Side-chain swaps in a minibinder against a DUF317 domain-containing protein

The target is a DUF317 domain-containing protein, or one domain of it: MATERNIRTNFAFHPPEGDGGAWHATLVSLERALREGFPDPTIGHRRSGVHEMTVLDFEIELAPDVWLDGTAAITEPDYAYITLTDVTADEAGAFAVWLRDSFAPAPDLVRFVSSLAMANGEDTSSPLPVEGDREDIGALLRRHLDAFDY

The starting design, a 79-residue minibinder: MEKLKENIEKDLIMLVYQARKEKKTVVVAKVKDEDGDDETVTFRLHPDDPNVVDVEIVLLGETYRFRANLKNEKWPKRR

Predicted structure:
């Protein structure tokens, strides 16, 4: 299996099934966390028909000249989803570690799904490991993407 | 029209995820846009390819239609 593929796809992150309020999050608390965790983020609000609510669109710099775009839909009591658009596994992994360790109140509260997995028939999300740094999680997400035809 | 398409594409993964969990092939959403105008969005999962979504937006008496695909790796990244 060639490991030099640099597959780009969308990822979505959410709390455990049946515990959608586990992050104790709002759009306000997410905006604050993004501004504390990343330099000079671009943040805006948008009405979303899919989520039937106002959502938060954001652009953040993960590393010098490495930017990602995301959208968060978070509302009471049990609704929280964050989507990253057109990212590599390494980019998604860096964000996922921040989400797990800096935003979520405990490290076992993050699940993920990718557009590539869904395109290959997956209907369920997977738990994000409670341990591992950016490199570990990036490698895990790369193996996840490499398991699918595209 | 380009902004509307971009916004839908940002939400597409969650649309498909939720529709599959509910076993729906058509989703109709009604929402007010940022100017307070009524917007109706209809999503149709394609019967022959579940990764393809036909989108219809009705806004201010105008109808806009486009097709989106979960396998579209060319979604633009803005920088």
């Amino acid at each position: 299996m060639a490991t030099e593929r640099n597959i780009r796809t969308n990822f979505a992150f959410h709390p455990p099934e049946g515990d959608g309020g586990a992050w104790h999050a709002t759009l306000v608390s997410l905006e604050r966390a993004l501004r504390e965790g990343f330099p000079d983020p671009t943040i805006g609000h948008r009405r979303s028909g899919v989520h039937e609510m106002t959502v938060l669109d954001f652009e953040i710099e993960l590393a010098p000249d490495v930017w990602l775009d995301g959208t968060a839909a978070i509302t009471e009591p049990d609704y929280a989803y964050i989507t990253l658009t057109d990212v590599t596994a390494d980019e998604a992994g860096a964000f996922a570690v921040w989400l797990r360790d800096s935003f979520a109140p405990a490290p076992d509260l993050v699940r993920f799904v990718s557009s590539l997995a869904m395109a290959n028939g997956e209907d369920t999300s997977s738990p994000l490991p409670v341990e591992g740094d950016r490199e570990d999680i990036g490698a895990l997400l790369r193996r996840h993407l490499d398991a699918f035809d595209y | 029209m380009e902004k509307l398409k971009e916004n839908i594409e940002k939400d597409l993964i969650m649309l498909v995820y939720q529709a599959r969990k509910e076993k729906k092939t058509v989703v109709v959403a009604k929402v007010k846009d940022e100017d307070g105008d009524d917007e109706t969005v209809t999503f149709r999962l394609h019967p022959d390819d579940p990764n393809v979504v036909d989108v219809e937006i009705v806004l201010l008496g105008e109808t806009y239609r486009f097709r989106a695909n979960l396998k579209n790796e060319k979604w633009p990244k803005r920088r």

The site spans several target strands, a helix carrying target M118, and a strand and loop running from target R46 to E52. The binder meets it with its first helix, first strand and loops. All structures and outcomes here are computed predictions, and none comes from an experiment. Swaps are always in the binder.

Mutant 1 combines K10R, L15V, K30R and V31W, and is predicted to bind better than the start. On the first helix, K10 pairs with target D57 but lies near the like-charged target R46, whereas R10 only grazes target T83 and T85, perhaps easing repulsion. Binder positions 15 and 31 keep their partners, and R30 makes no lasting contact. All four swaps go forward as the current lead.

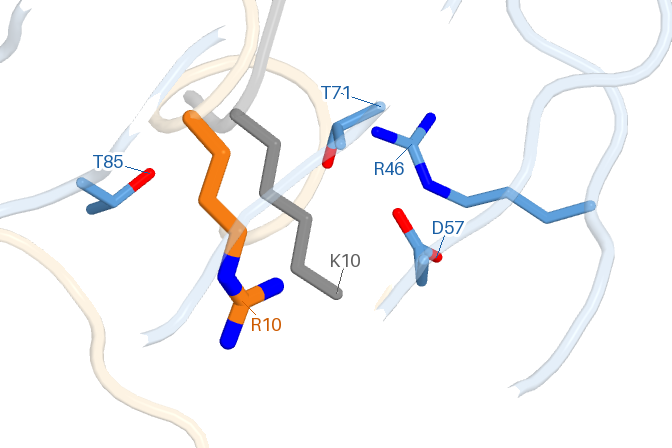
K10R near target R46, D57 and T85, with the old side chain gray, the new one orange and target residues blue. Here and below, any dashes link polar atoms that lie close in one sampled model; only those that persist from model to model count as bonds in the text.

Mutant 2, D11S, is predicted to bind far more weakly. D11, on the first helix, forms a salt bridge with target R46, hydrogen-bonds to target S48 and rests against target V50. Serine is shorter and uncharged, which may be why the binder cannot be placed reliably.

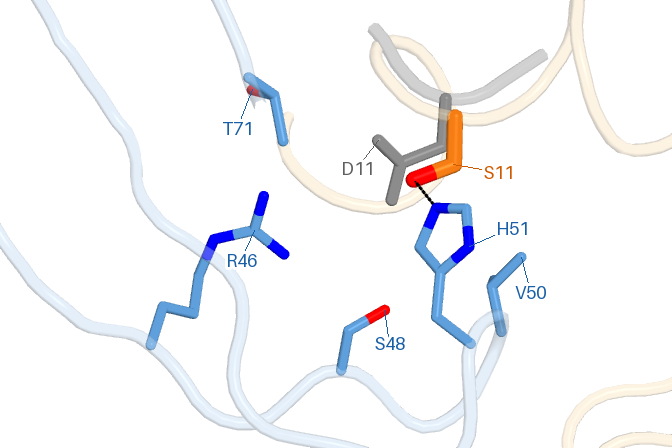
D11S beside target R46, S48 and V50.

Mutant 3 pairs R10L with D11E, for a predicted loss. L10 lies against target T85 and E11 keeps the aspartate's contacts, while binder Q18 loses its hydrogen bond to target Y79. Either the missing arginine or the longer acid could be responsible.

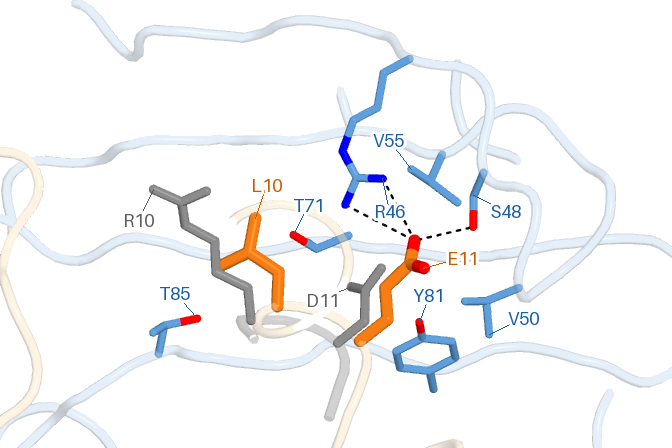
D11E and R10L with target R46, S48, V50 and T85.

Mutant 4, W31H, is expected to help and becomes the current lead. From the first strand, both rings lie against target R47 and G49, so the contacts do not explain the difference.

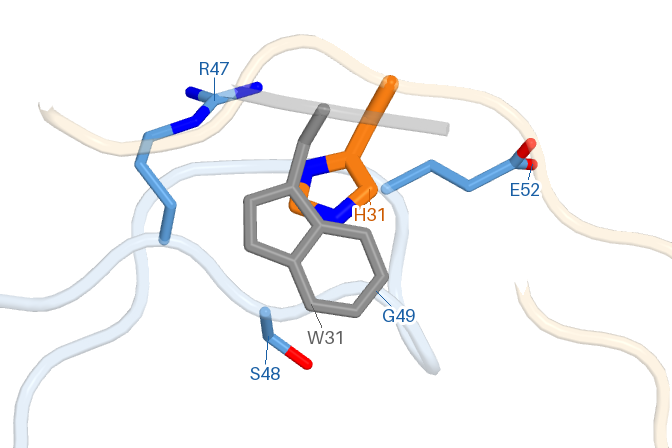
W31H alongside target R47, S48 and G49.

Mutant 5, V52I, is predicted to bind worse. This third-strand position has no stable contact with the target before or after, and binder H31 even gains a hydrogen bond to the backbone of target G49. The extra bulk may disturb the binder's own packing.

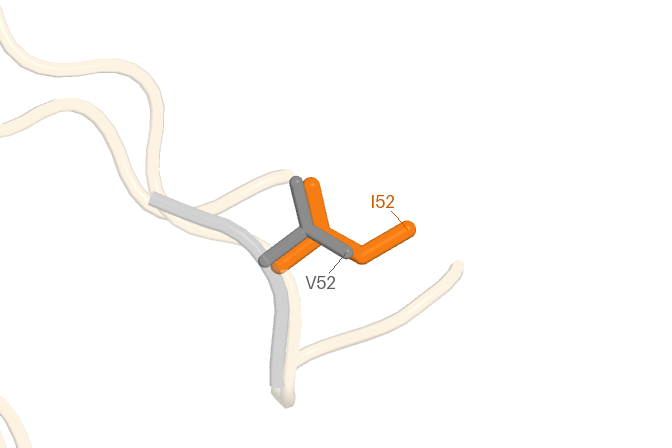
V52I, with no target residue near enough to draw.

Mutant 6, R10K, brings a large predicted loss. Lysine regains the salt bridge to target D57 but again sits close to target R46, and binder K77 loses contact with target D86. This lone reversal supports arginine as a contributor to mutant 1, and suggests that a salt bridge may not pay when it draws like charges together.

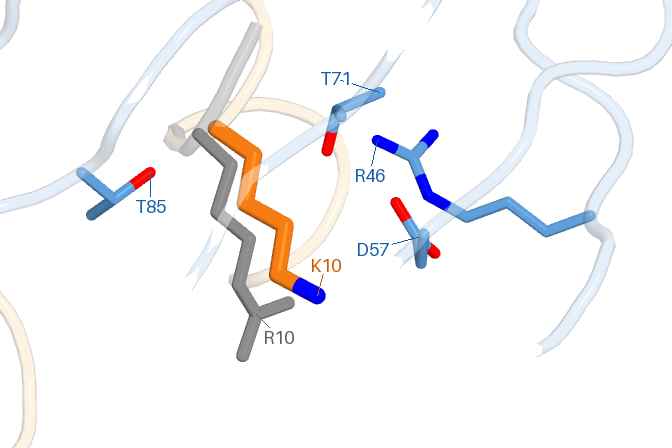
R10K near target R46 and D57.

Mutant 7 carries N7Q, Y17R, A29Q and N51S, which together are expected to hurt. On the first helix, Y17 hydrogen-bonds to target H14, E17 and S125 and covers target V113 and M118. R17 forms a salt bridge with target E17 but gives up target H14 and V113. Q7 and S51 keep their partners, and Q29 only skims the target loop. Losing the ring may matter, but no swap is isolated.

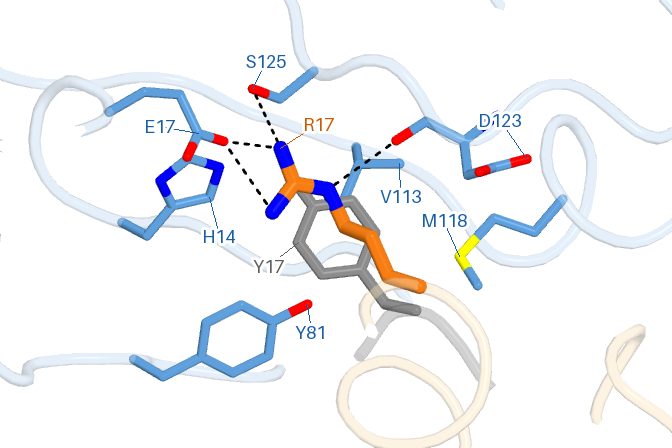
Y17R among target H14, E17, V113, M118 and S125.

Mutant 8, with E9D, Y17F, A29E and K32T, is predicted to bind much worse. F17 keeps the nonpolar packing but lacks tyrosine's hydrogen-bonding hydroxyl. E29 puts an acid near target E52, T32 drops a backbone hydrogen bond to target R47, and D9 loses a faint contact with target N10. Several costs may be adding up.

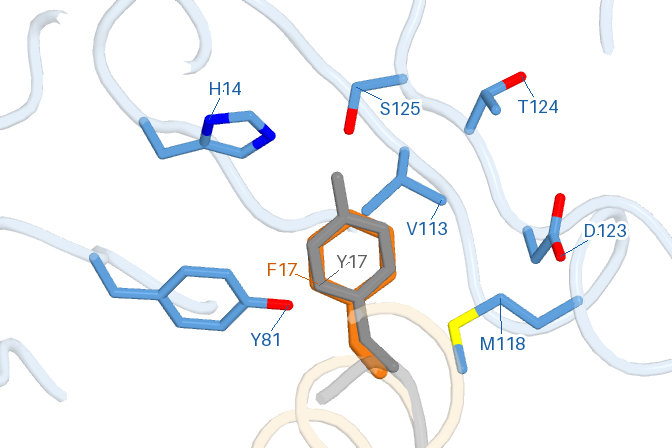
Y17F with target Y81, V113, M118 and S125.

Mutant 9 joins H31W to V52I, and the predicted loss is large. W31 touches target R47 and G49 as histidine does, I52 stays off the interface, and binder R30 loses a backbone hydrogen bond to target E52. The direction agrees with mutants 4 and 5, though the swapped residues' contacts say little about why.

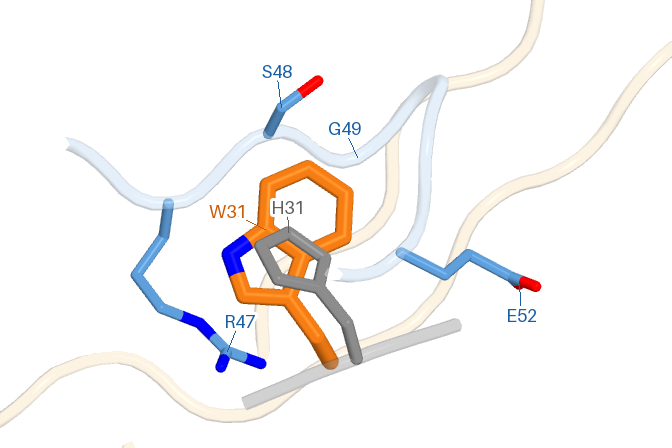
H31W next to target R47, G49 and E52.

Mutant 10, I13Y, is expected to hurt badly. I13, on the first helix, nestles among target N10, F11, T83, S114, S115 and M118. Tyrosine adds hydrogen bonds to the backbone of target F11 and A12 but leaves target S114 and M118, while binder Y17, Q18 and R20 each lose a polar link. The larger ring probably displaces the helix.

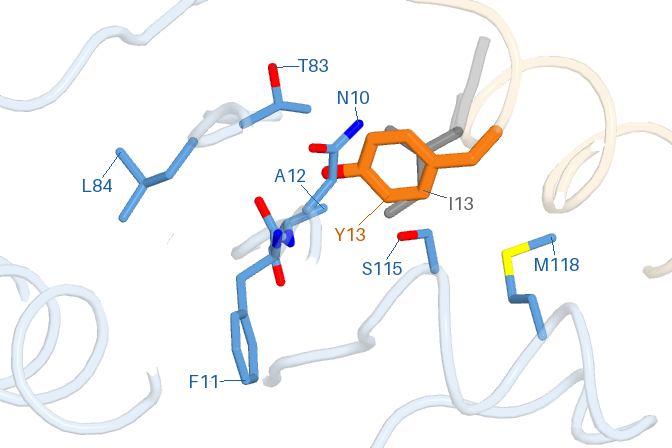
I13Y amid target N10, F11, A12, T83 and M118.

Mutant 11, D11T with R78Y, is predicted to bind much more weakly, and yields no trustworthy model of the complex. The swaps remove the charges behind two salt bridges, from D11 to target R46 and from R78, in the binder's tail, to target D57. Given mutant 2, losing D11 may be enough.

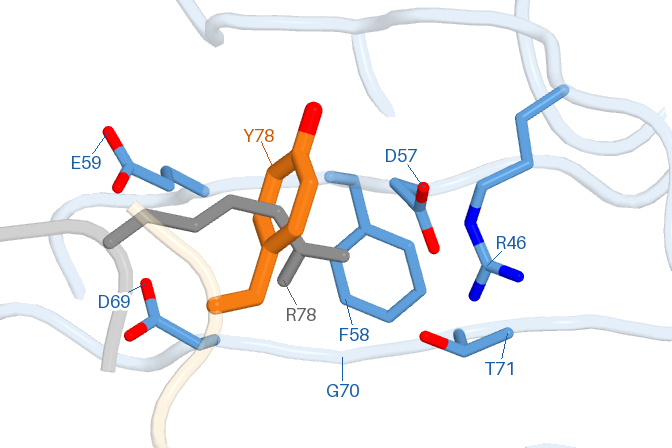
R78Y near target D57, E59 and D69.

Mutant 12 makes N7L and R79K, at a steep predicted loss. In the current lead, N7 on the first helix touches target R46, while the terminal R79 pairs with target E59 and leans on target W67. Leucine removes a polar amide and lysine a flat guanidinium group, but the mutant's placement is too uncertain to show which matters.

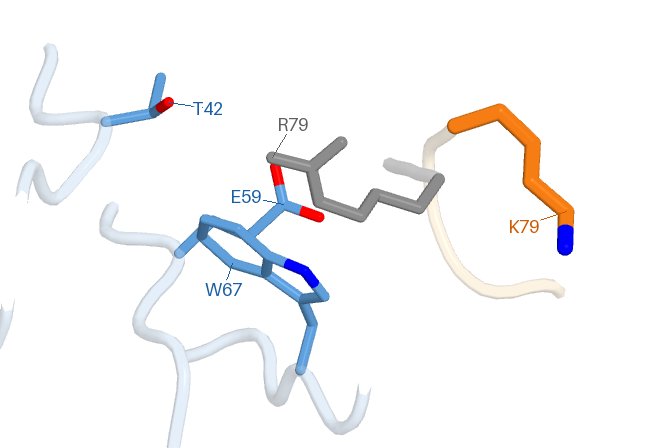
R79K beside target E59 and W67.

Mutant 13, H31W with E39A, is predicted to bind far more tightly and becomes the current lead. W31 now lies on target S48 and G49, and binder N7 gains a hydrogen bond to target R46. On the second strand, E39 brushes target G49, whereas A39 has no regular partner. This sequence differs from mutant 1 only by E39A, which credits that swap when tryptophan is present. Removing the acid may let the ring settle better.

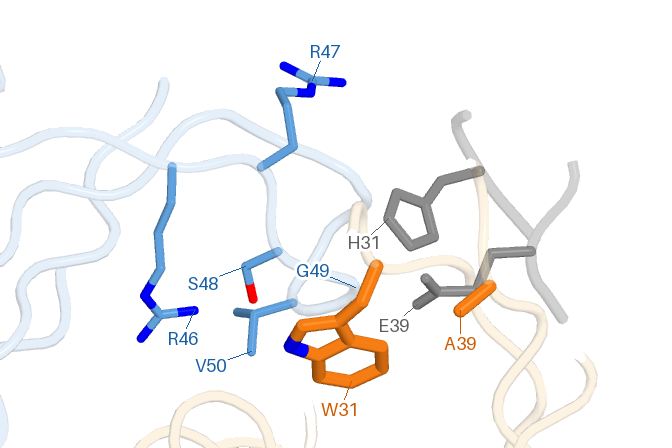
H31W and E39A near target R46 to V50, with the old binder laid onto the new pose.

Mutant 14, Q18I with R20K, is predicted to bind far worse. Both sit on the first helix, where position 18 makes only glancing contacts either way. K20 keeps the salt bridge to target D123 but loses arginine's hydrogen bonds to the backbone of target M118 and E122, so charge alone may not suffice here.

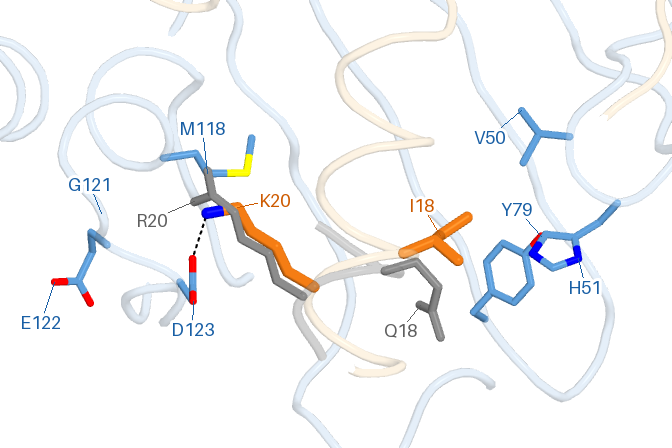
R20K and Q18I with target Y79, M118, E122 and D123.

Mutant 15, W31N, is expected to hurt greatly. Tryptophan covers target S48 and G49, while asparagine scarcely reaches the latter. Glycine leaves the target backbone exposed, which probably suits a flat ring.

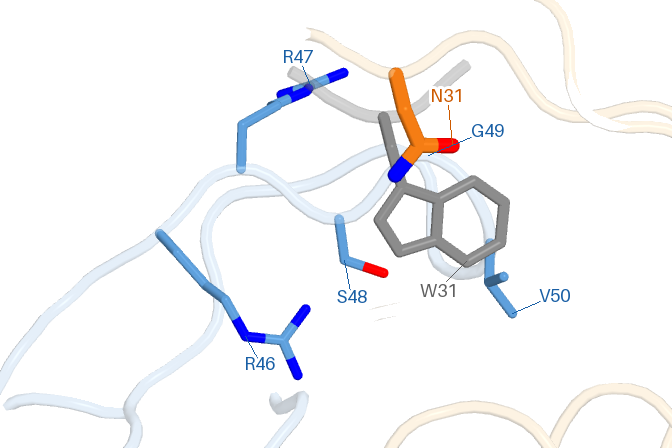
W31N by target S48 and G49.

Mutant 16 combines R10P and K21E, for a heavy predicted loss and no dependable binding geometry. Proline likely distorts the first helix, and glutamate puts a like charge where K21 forms a salt bridge with target E17. Their effects cannot be separated.

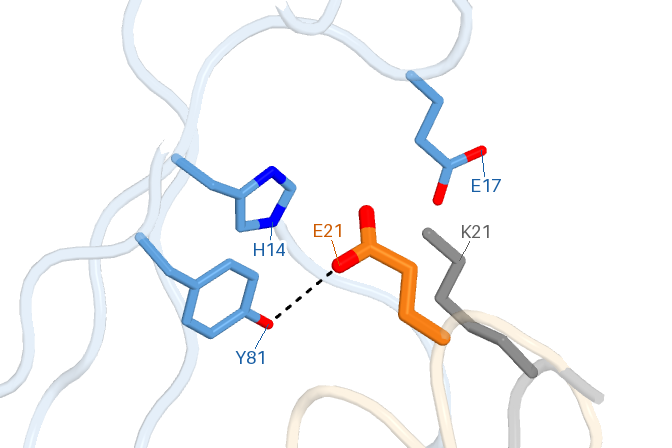
K21E near target H14, E17 and Y81.

The best design is mutant 13, which carries K10R, L15V, K30R, V31W and E39A and is predicted to bind far better than the start: MEKLKENIERDLIMVVYQARKEKKTVVVARWKDEDGDDATVTFRLHPDDPNVVDVEIVLLGETYRFRANLKNEKWPKRR

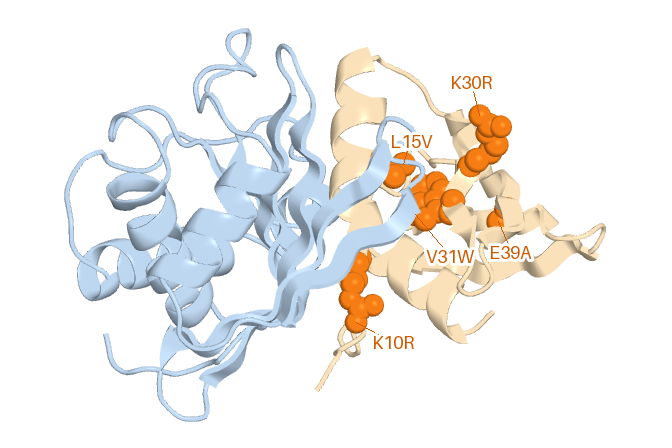
The final complex, with the target pale blue, the binder pale orange and side chains that differ from the start as orange spheres.

Against this target, the predictions favor a binder helix with a nonpolar center and polar flanks. It wants aspartate at 11 for target R46 and S48, and isoleucine rather than a bulky ring at 13, between the target's strands and helix. Arginine is preferred to lysine at 10. Tyrosine at 17, arginine at 20 for target D123, lysine at 21 for target E17 and the arginine tail also look worth keeping, though that evidence comes from combined swaps.

On the binder's strands, the predictions favor a ring at 31 over target G49, best as tryptophan together with alanine at 39, and valine at 52. They argue against proline in the helix, like charges close to target E17 or E52, and assuming that a conservative swap is harmless.